# A minibinder interface on a Corynebacterium AMIN-like domain

A tyrosine, offering both an aromatic face and a hydroxyl group, sits on a loop just past a β-strand of the target, an AMIN-like domain-containing (lipo)protein from Corynebacterium. A 68-residue minibinder is modeled against this strand and loop. All structures and outcomes here are computed rather than measured, so every effect on binding is a prediction.

Target sequence: MIPIGMIVGNYDDYDQVTINFAGTNTPEWTAEYIDNPTQQGSGRPIKYDGDHALNLYIKNVAMPFEVGRDDPNLSPVPGIGSAVSEVRSGGTFEGQAQFVIGLKDSKHPYKVHTEQNPTRLIIDVQH

Starting binder: QKPHIAIATSNKSPEFMKALPALFKASASEVDRVAEERSKGLSEDERQLLKGIAISVKRAKEEEERRQ

Modelled complex:
């Protein structure tokens, strides 16, 4: 399973971040607010746009070279709603992908779930 | 009219990039058909991504319709 896209949606009661995957595995995820996120392995700071950062970690992700793929080159996506300021990739380290979701103003309540066909990890960030 | 969805677009084929406006213009009932038509000729990764975008676009359009 490898991430192939990021989507930010603006809905009535929440902003929605979607991480799109190629493959059929079910993502195992953890999420945590960490305002000073760092790259896995290197420990280097990850800059983001926003007042707070929701860090999303996803297991069972292949490195591009392990599956004969080019780097997906996921450019940051700016937010278009009142909660999410941006989403960006923090890269993949030892089978774990990191995404940083920048948030406006406060640490908004959020919910995370997965959907299949195609595989997606969905984060609803309440306004 | 403002878009309800933003995506990362780097390294996407011209055919994929053309499919996005077509999805955004489609009614909620047509999104799946448009996505299937525009998926022809795309790589497997771009087909999966477009299908995922179509699901999100359809849901956004359905929410908008419920407000009216």
């Amino acid at each position: 399973m490898i991430p192939i896209g990021m989507i930010v949606g603006n809905y009535d009661d929440y902003d929605q971040v979607t991480i799109n995957f190629a493959g059929t595995n079910t993502p195992e995820w953890t999420a945590e607010y960490i305002d000073n996120p760092t790259q896995q392995g290197s420990g280097r700071p990850i800059k983001y746009d926003g007042d707070h950062a929701l860090n999303l970690y996803i297991k069972n992700v292949a490195m591009p070279f392990e599956v004969g793929r080019d780097d997906p080159n996921l450019s940051p996506v700016p937010g278009i709603g009142s909660a999410v300021s941006e989403v960006r990739s923090g890269g993949t380290f030892e089978g774990q992908a990191q995404f940083v979701i920048g948030l406006k103003d406060s640490k908004h309540p959020y919910k995370v779930h997965t959907e299949q066909n195609p595989t997606r990890l969905i984060i609803d960030v309440q306004h | 009219q403002k878009p309800h969805i933003a995506i990362a677009t780097s390294n996407k084929s011209p055919e994929f990039m053309k499919a996005l406006p077509a999805l955004f213009k489609a009614s909620a009932s047509e999104v799946d058909r448009v996505a299937e038509e525009r998926s022809k000729g795309l790589s497997e990764d771009e087909r999966q991504l477009l299908k995922g975008i179509a699901i999100s676009v359809k849901r956004a359009k359905e929410e908008e319709e419920r407000r009216q």

In the starting model, binder His4, Ala6 and Ala8 pair through their backbones with target Asn10, Val8 and Met6. Binder helix 3 crosses the site from target Arg69 to Tyr11 and Asp12. Each trial mutates the reference, meaning the best binder so far, and its mutations are carried forward only if the variant outranks it.

## Helix 3 and the neighboring strand

Trial 1 combines Ala6Tyr, Gln48Tyr and Leu49Ala, giving a loss of predicted affinity. Binder Tyr6 keeps its strand pairing and reaches target Val77 and Pro78, while helix position 48 shifts from target Ala22 to Pro118. Ala49 only grazes target Ile4 and Asn20, against which leucine packs. Losing that nonpolar bulk may outweigh the new aromatic contacts.

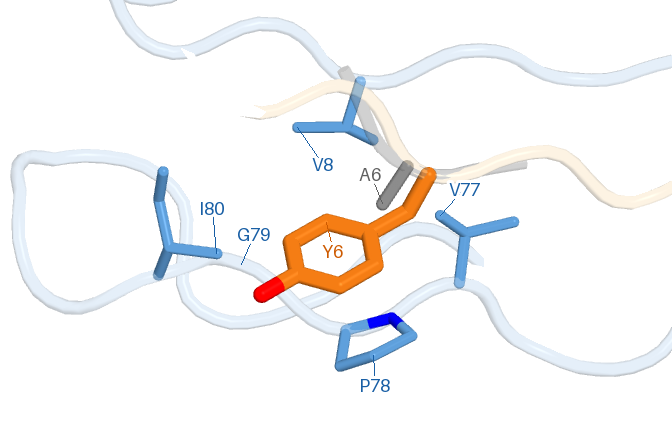
Ala6Tyr is shown with the old side chain in gray, the new one in orange, and target residues including Val77, Pro78 and Ile80 in blue. Throughout, dashed lines are the polar contacts of just the one model drawn; the text follows the consensus of the predictions, so the two can differ.

In trial 2, Ala8Gly, Gln48Lys and Ile55Gln make a poorer predicted binder than the reference. Gly8 still pairs with target Met6 and Gln55 still meets target Arg120, but Lys48 only brushes target Ala22, where glutamine rests. Looser packing and a more flexible strand are plausible causes.

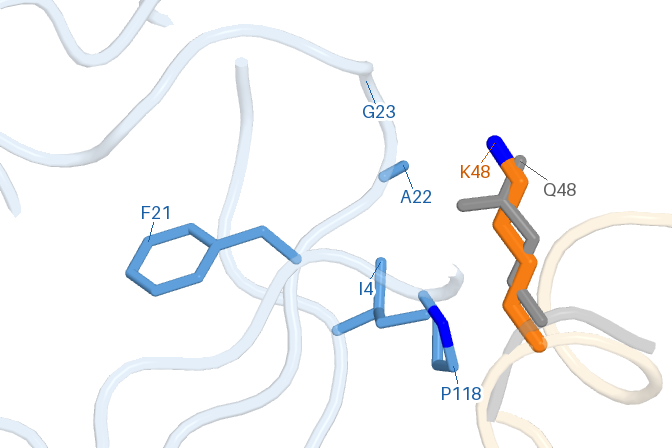
Gln48Lys is shown with target Ile4, Ala22, Gly23 and Pro118.

Lys51Leu, Ser56Glu and Ala60Asp, applied to helix 3 in trial 3, are expected to yield a looser binder. Leu51 cannot make lysine's hydrogen bond to target Asn117. Glu56 hydrogen-bonds to target Tyr11, but Asp60 gives up alanine's packing on that residue, and binder Arg59 loses its salt bridge to target Glu115. Added negative charge may be unwelcome near target Asp12 and Glu115.

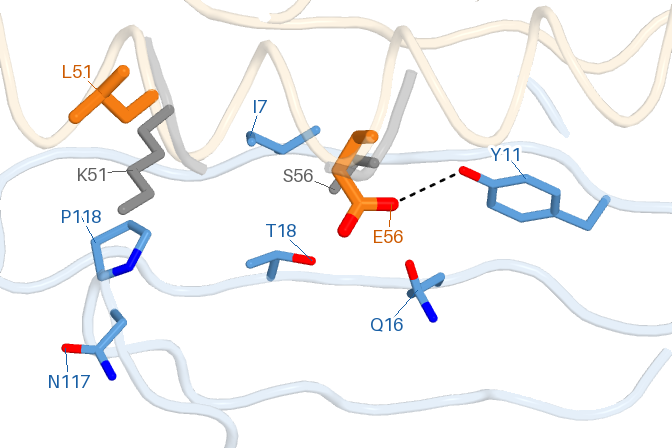
Ser56Glu and Lys51Leu are shown with target Ile7, Tyr11, Asn117 and Pro118.

Trial 4, with Ile55Leu, Ala60Val and Arg67Thr, seems to hurt modeled binding. Val60 preserves the contact with target Tyr11, but Leu55 largely withdraws from target Arg120. Short, neutral Thr67 cannot replace arginine's salt bridge to target Asp12, which may loosen the end of the helix.

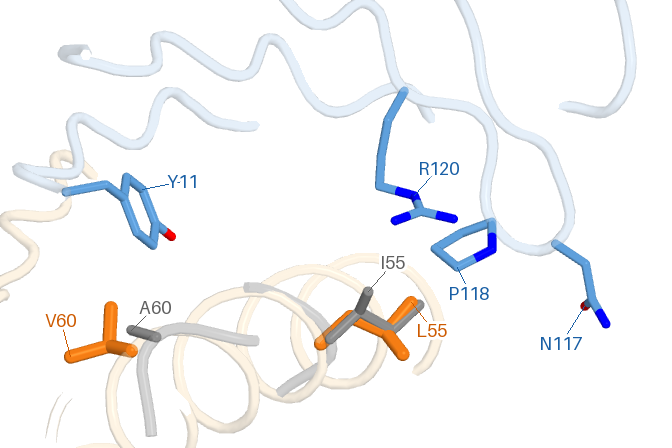
Ile55Leu and Ala60Val are shown with target Tyr11, Pro118 and Arg120.

## The paired strand and its flanking loops

After His4Asn, Lys12Asn and Lys51Leu in trial 5, predicted affinity is essentially unchanged. Asn4 retains the bond to target Asn10, as befits a backbone interaction, and loop position 12 loses only a glancing contact with target Ile4. Leu51 stays against target Pro118 without bonding to Asn117, suggesting that this bond is dispensable. The starting binder remains the reference.

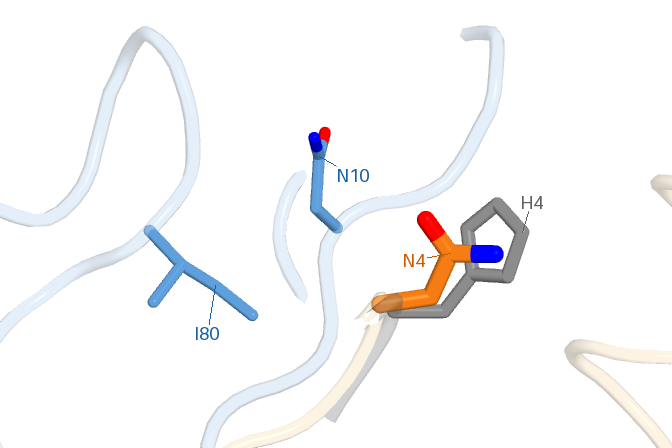
His4Asn is shown with target Asn10 and Ile80.

Trial 6 combines His4Asn, Asn11Phe and Arg59Lys, giving a gain in predicted affinity. Asn4 keeps its backbone pairing. Loop position 11 leaves target Asn73 to lay its new phenyl ring against target Ile4, and binder Ser10 trades a bond to target Ser75 for bonds to the Ile4 backbone. Position 59 gives up the salt bridge to target Glu115 but escapes the like charge of Arg120, settling against Tyr11 and hydrogen-bonding to Tyr14. Longer strand pairing, nonpolar burial and reduced repulsion could all contribute. This variant becomes the reference.

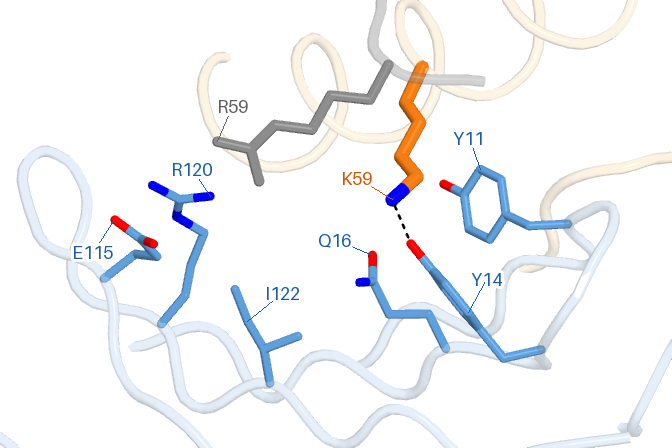
Arg59Lys is shown with target Tyr11, Tyr14, Glu115 and Arg120.

In trial 7, Ile5Trp, Ile7Tyr and Ala8Phe make a far poorer predicted binder than the reference. The binder isoleucines both pack against target Ile7, and neither replacement does. Phe8 reaches target Val77 but loses its pairing with Met6, while binder Ser10 loses its bonds to target Ile4. Together, the rings appear too bulky for close strand pairing.

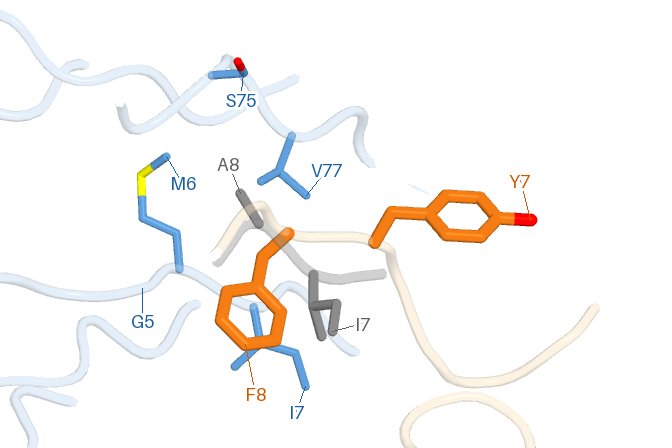
Ala8Phe and Ile7Tyr are shown with target Met6, Ile7 and Val77.

Asn4His, Phe11Pro and Lys59Arg, applied in trial 8, yield a looser binder in the model. The restored His4 and Arg59 keep the bonds to target Asn10 and Tyr14, respectively. Pro11 abandons target Ile4, and binder Ser10 loses some of its hydrogen bonding there. The contacts point toward the loop, although the mutations are not tested separately.

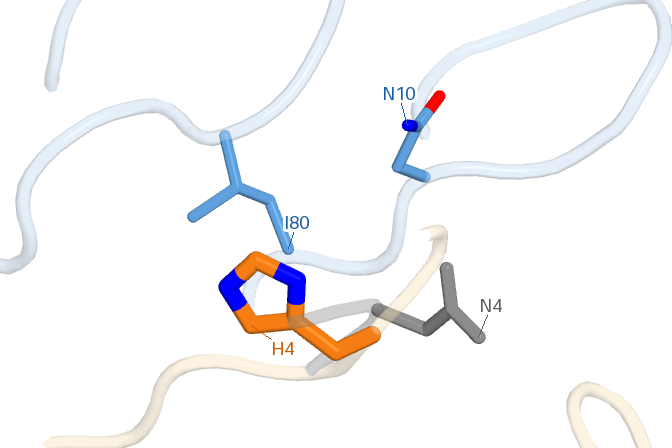
Asn4His is shown with target Asn10 and Ile80.

## The periphery of the interface

Trial 9, with Lys2Leu, Lys25Gln and Ser39Ala, seems to help predicted binding. Loop position 2 loses a faint contact with target Ile80, and positions 25 and 39, in helices 1 and 2, have no lasting target contact before or after. Hydrogen bonds to target Tyr11 and Asp12 also disappear, so the contacts do not explain the gain. All three mutations are carried forward.

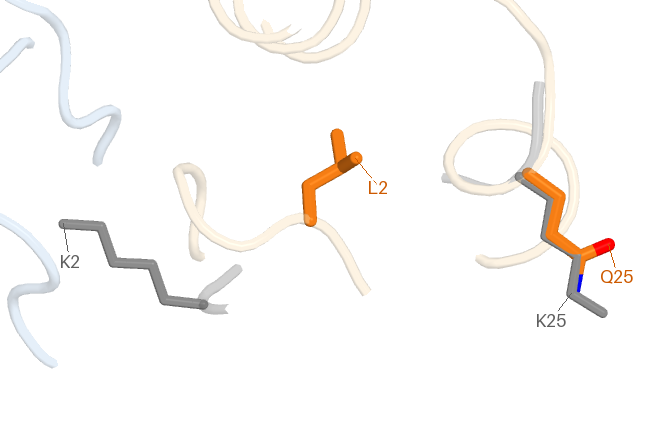
Lys2Leu and Lys25Gln are shown with the old binder laid onto the new pose and no target residue near enough to draw.

After Pro21Ala, Arg38Tyr and Ser43Pro in trial 10, computed affinity is improved. None of these positions engages the target in either model, and binder Lys51 loses its bond to target Asn117. Removing proline from helix 1 and placing one in the loop before helix 3 might stabilize the fold, but the contacts offer no explanation. This variant is the new reference.

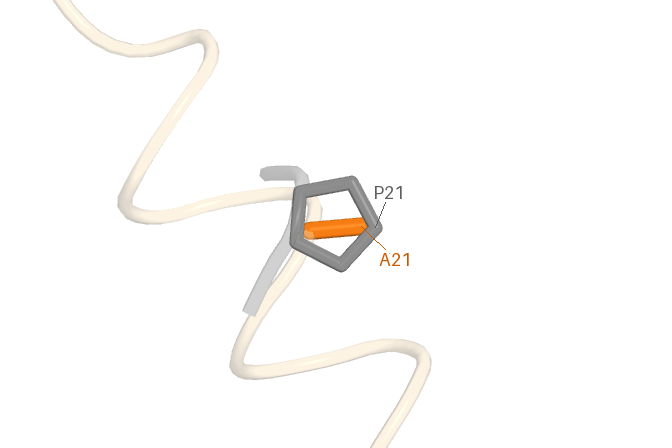
Pro21Ala is shown with no target residue close enough to draw.

## The loop at target Ile4 and the helix face

Trial 11 combines Ser10Ala, Phe11His and Leu49Val, giving a loss of predicted affinity. Ala10 keeps its backbone pairing with target Ile4 but lacks serine's hydroxyl bond. The more polar His11 only skims that isoleucine, and the shorter Val49 no longer reaches target Asn20. As in trials 1 and 8, thinner nonpolar cover of this patch may be responsible.

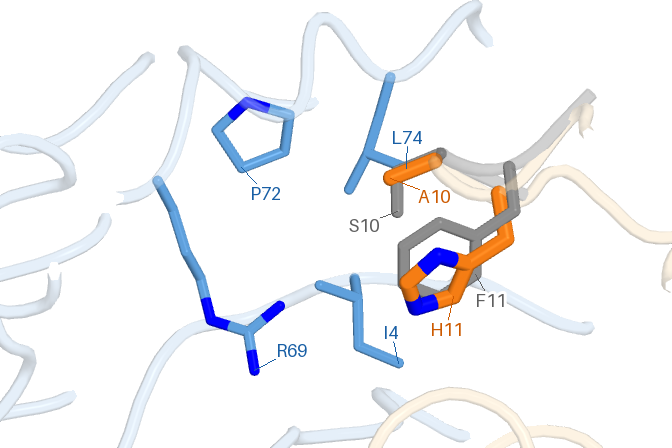
Ser10Ala and Phe11His are shown with target Ile4, Arg69, Pro72 and Leu74.

In trial 12, Thr9Ile, Lys51Tyr and Ser56Arg make a much poorer predicted binder than the reference. Strand position 9 remains marginal, and Tyr51 meets target Pro118 as lysine does. Arg56 stays against target Ile7 and gains a salt bridge to Glu115, but approaches the positive Arg120. Repulsion or crowding may outweigh that bridge, and crowding would also fit the Glu56 variant of trial 3.

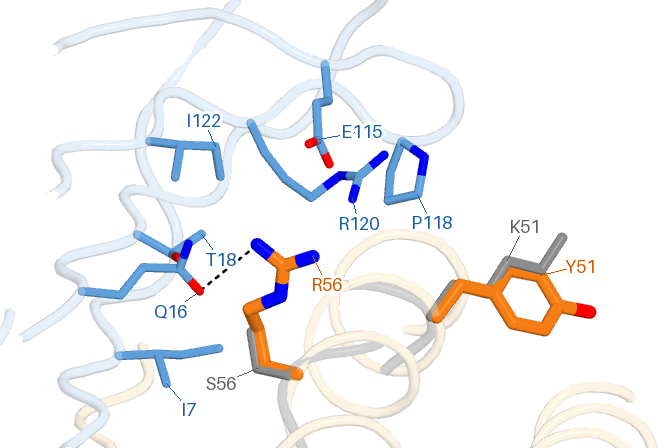
Ser56Arg and Lys51Tyr are shown with target Ile7, Glu115, Pro118 and Arg120.

Pro3Lys, Ser10Ala and Lys59Arg, applied in trial 13, yield a binder predicted to be roughly equivalent to the reference. Loop position 3 still just brushes target Ile80, and Arg59 reproduces lysine's contacts with target Tyr11 and Tyr14. Ala10 keeps its backbone bond and its packing against target Ile4 and Pro72, suggesting that the hydroxyl is not essential.

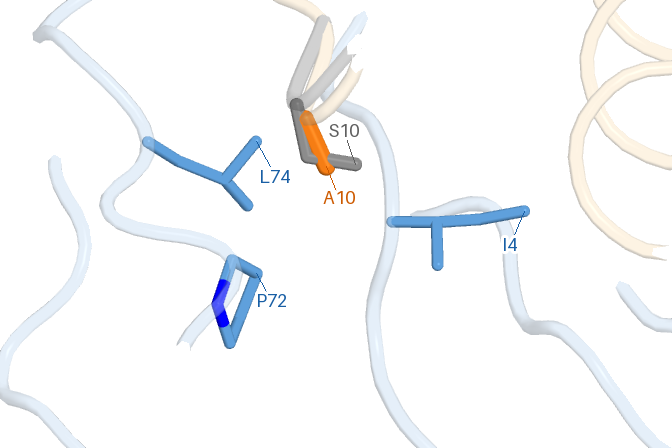
Ser10Ala is shown with target Ile4, Pro72 and Leu74.

Trial 14, with Ile7Met, Ser10Lys and Gly52Tyr, seems to hurt modeled binding severely. Binder Met7 still meets target Ile7, and Lys10 leaves target Pro72 while gaining a salt bridge to Asp71. Tyr52 puts a ring against target Pro118 where glycine has no side chain. Binder Asp45 and Gln48 lose their links to target Arg69 and Gly23, so the added bulk may displace helix 3.

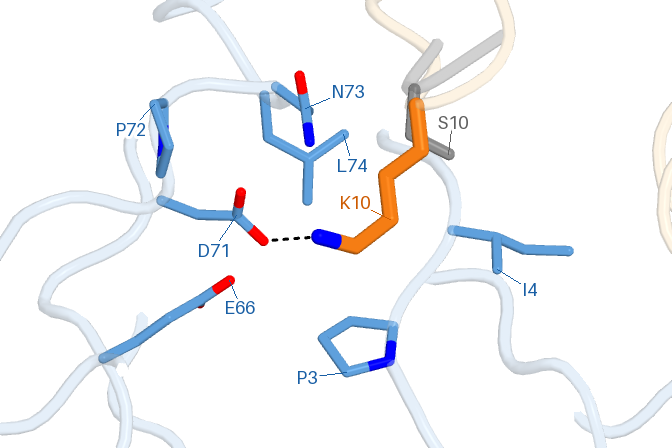
Ser10Lys is shown with target Pro3, Ile4, Asp71, Asn73 and Leu74.

After Ile7Asp, Ser10Arg and Ile53Gln in trial 15, predicted affinity is sharply reduced. Arg10 bonds to the backbone of target Asp70 but leaves Pro72. Binder Asp7 and Gln53 both lie against target Ile7 in place of isoleucines. Burying charged and polar groups on this hydrophobic residue is probably costly.

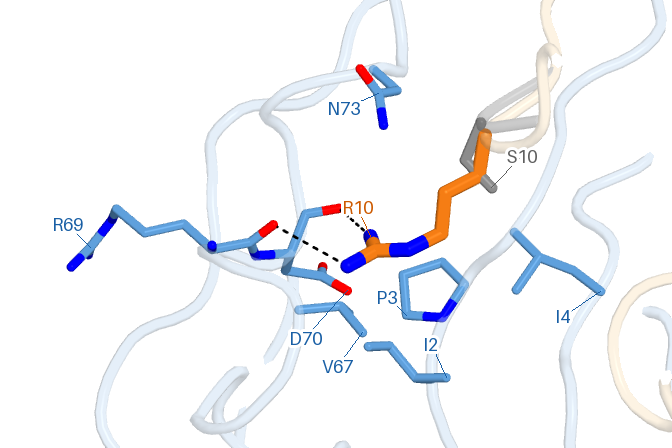
Ser10Arg is shown with target Ile4, Arg69, Asp70 and Asn73.

Trial 16 combines Asp45Asn, Lys59Val and Glu63Gln, giving approximate parity in predicted affinity. Asn45 forfeits the salt bridge to target Arg69, and Val59 the hydrogen bond to target Tyr14, but their packing on target Ala22 and Tyr11 survives. Gln63 replaces a like-charge approach to target Asp12 with a bond to its backbone. These effects may be small or may cancel.

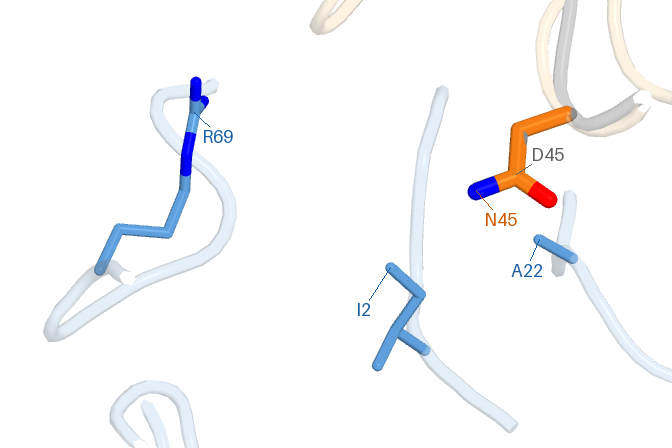
Asp45Asn is shown with target Ile2, Ala22 and Arg69.

In trial 17, Ala6Trp, Asp45Gln and Gly52Leu make a far poorer predicted binder than the reference. Trp6 keeps its strand pairing but exchanges target Ile80 for Val77, and Gln45 loses the bridge to target Arg69. Leu52 presses against target Asn20, Pro118 and Arg120, while binder Gln48 and Lys51 release target Gly23 and Pro118. As in trial 14, bulk at position 52 may unseat the helix.

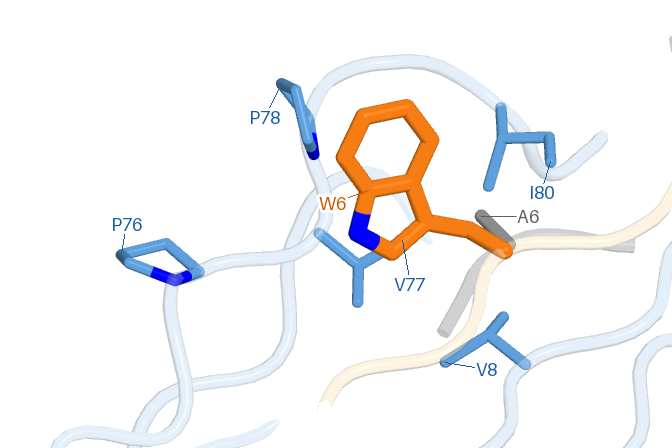
Ala6Trp is shown with target Val8, Val77 and Ile80.

## The interface as a whole

The best design is that of trial 10, which also carries the mutations of trials 6 and 9. It is predicted to bind far better than the starting binder, and its interface is modeled with confidence.

Final binder: QLPNIAIATSFKSPEFMKALAALFQASASEVDRVAEEYAKGLPEDERQLLKGIAISVKKAKEEEERRQ

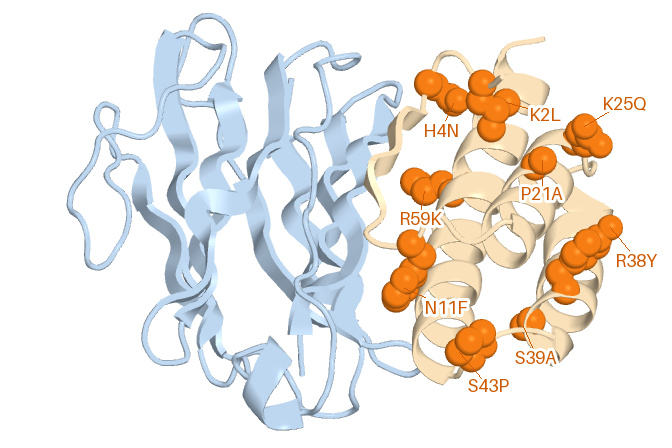
The final complex is shown with the target in pale blue, the binder in pale orange, and side chains that differ from the start as orange spheres.

Because the mutations come in groups, preferences at single positions are inferences. The predictions favor backbone pairing from binder positions 4, 6, 8 and 10 to target Asn10, Val8, Met6 and Ile4, with alanine at 6 and 8 and serine or alanine at 10. They also favor nonpolar cover of the target's isoleucines: binder Ile5 and Ile7 on target Ile7, and binder Phe11 and Leu49 on target Ile4.

Along helix 3, the models prefer glycine at 52 and a small residue at 56, with position 59 packed against target Tyr11 and Arg67 paired with target Asp12. Binder positions 4, 51 and 59 tolerate some variety. The predictions disfavor aromatic bulk on the paired strand, charge against target Ile7, shorter side chains at 49, and large ones at 10, 52 or 56, even when these add a salt bridge or new packing.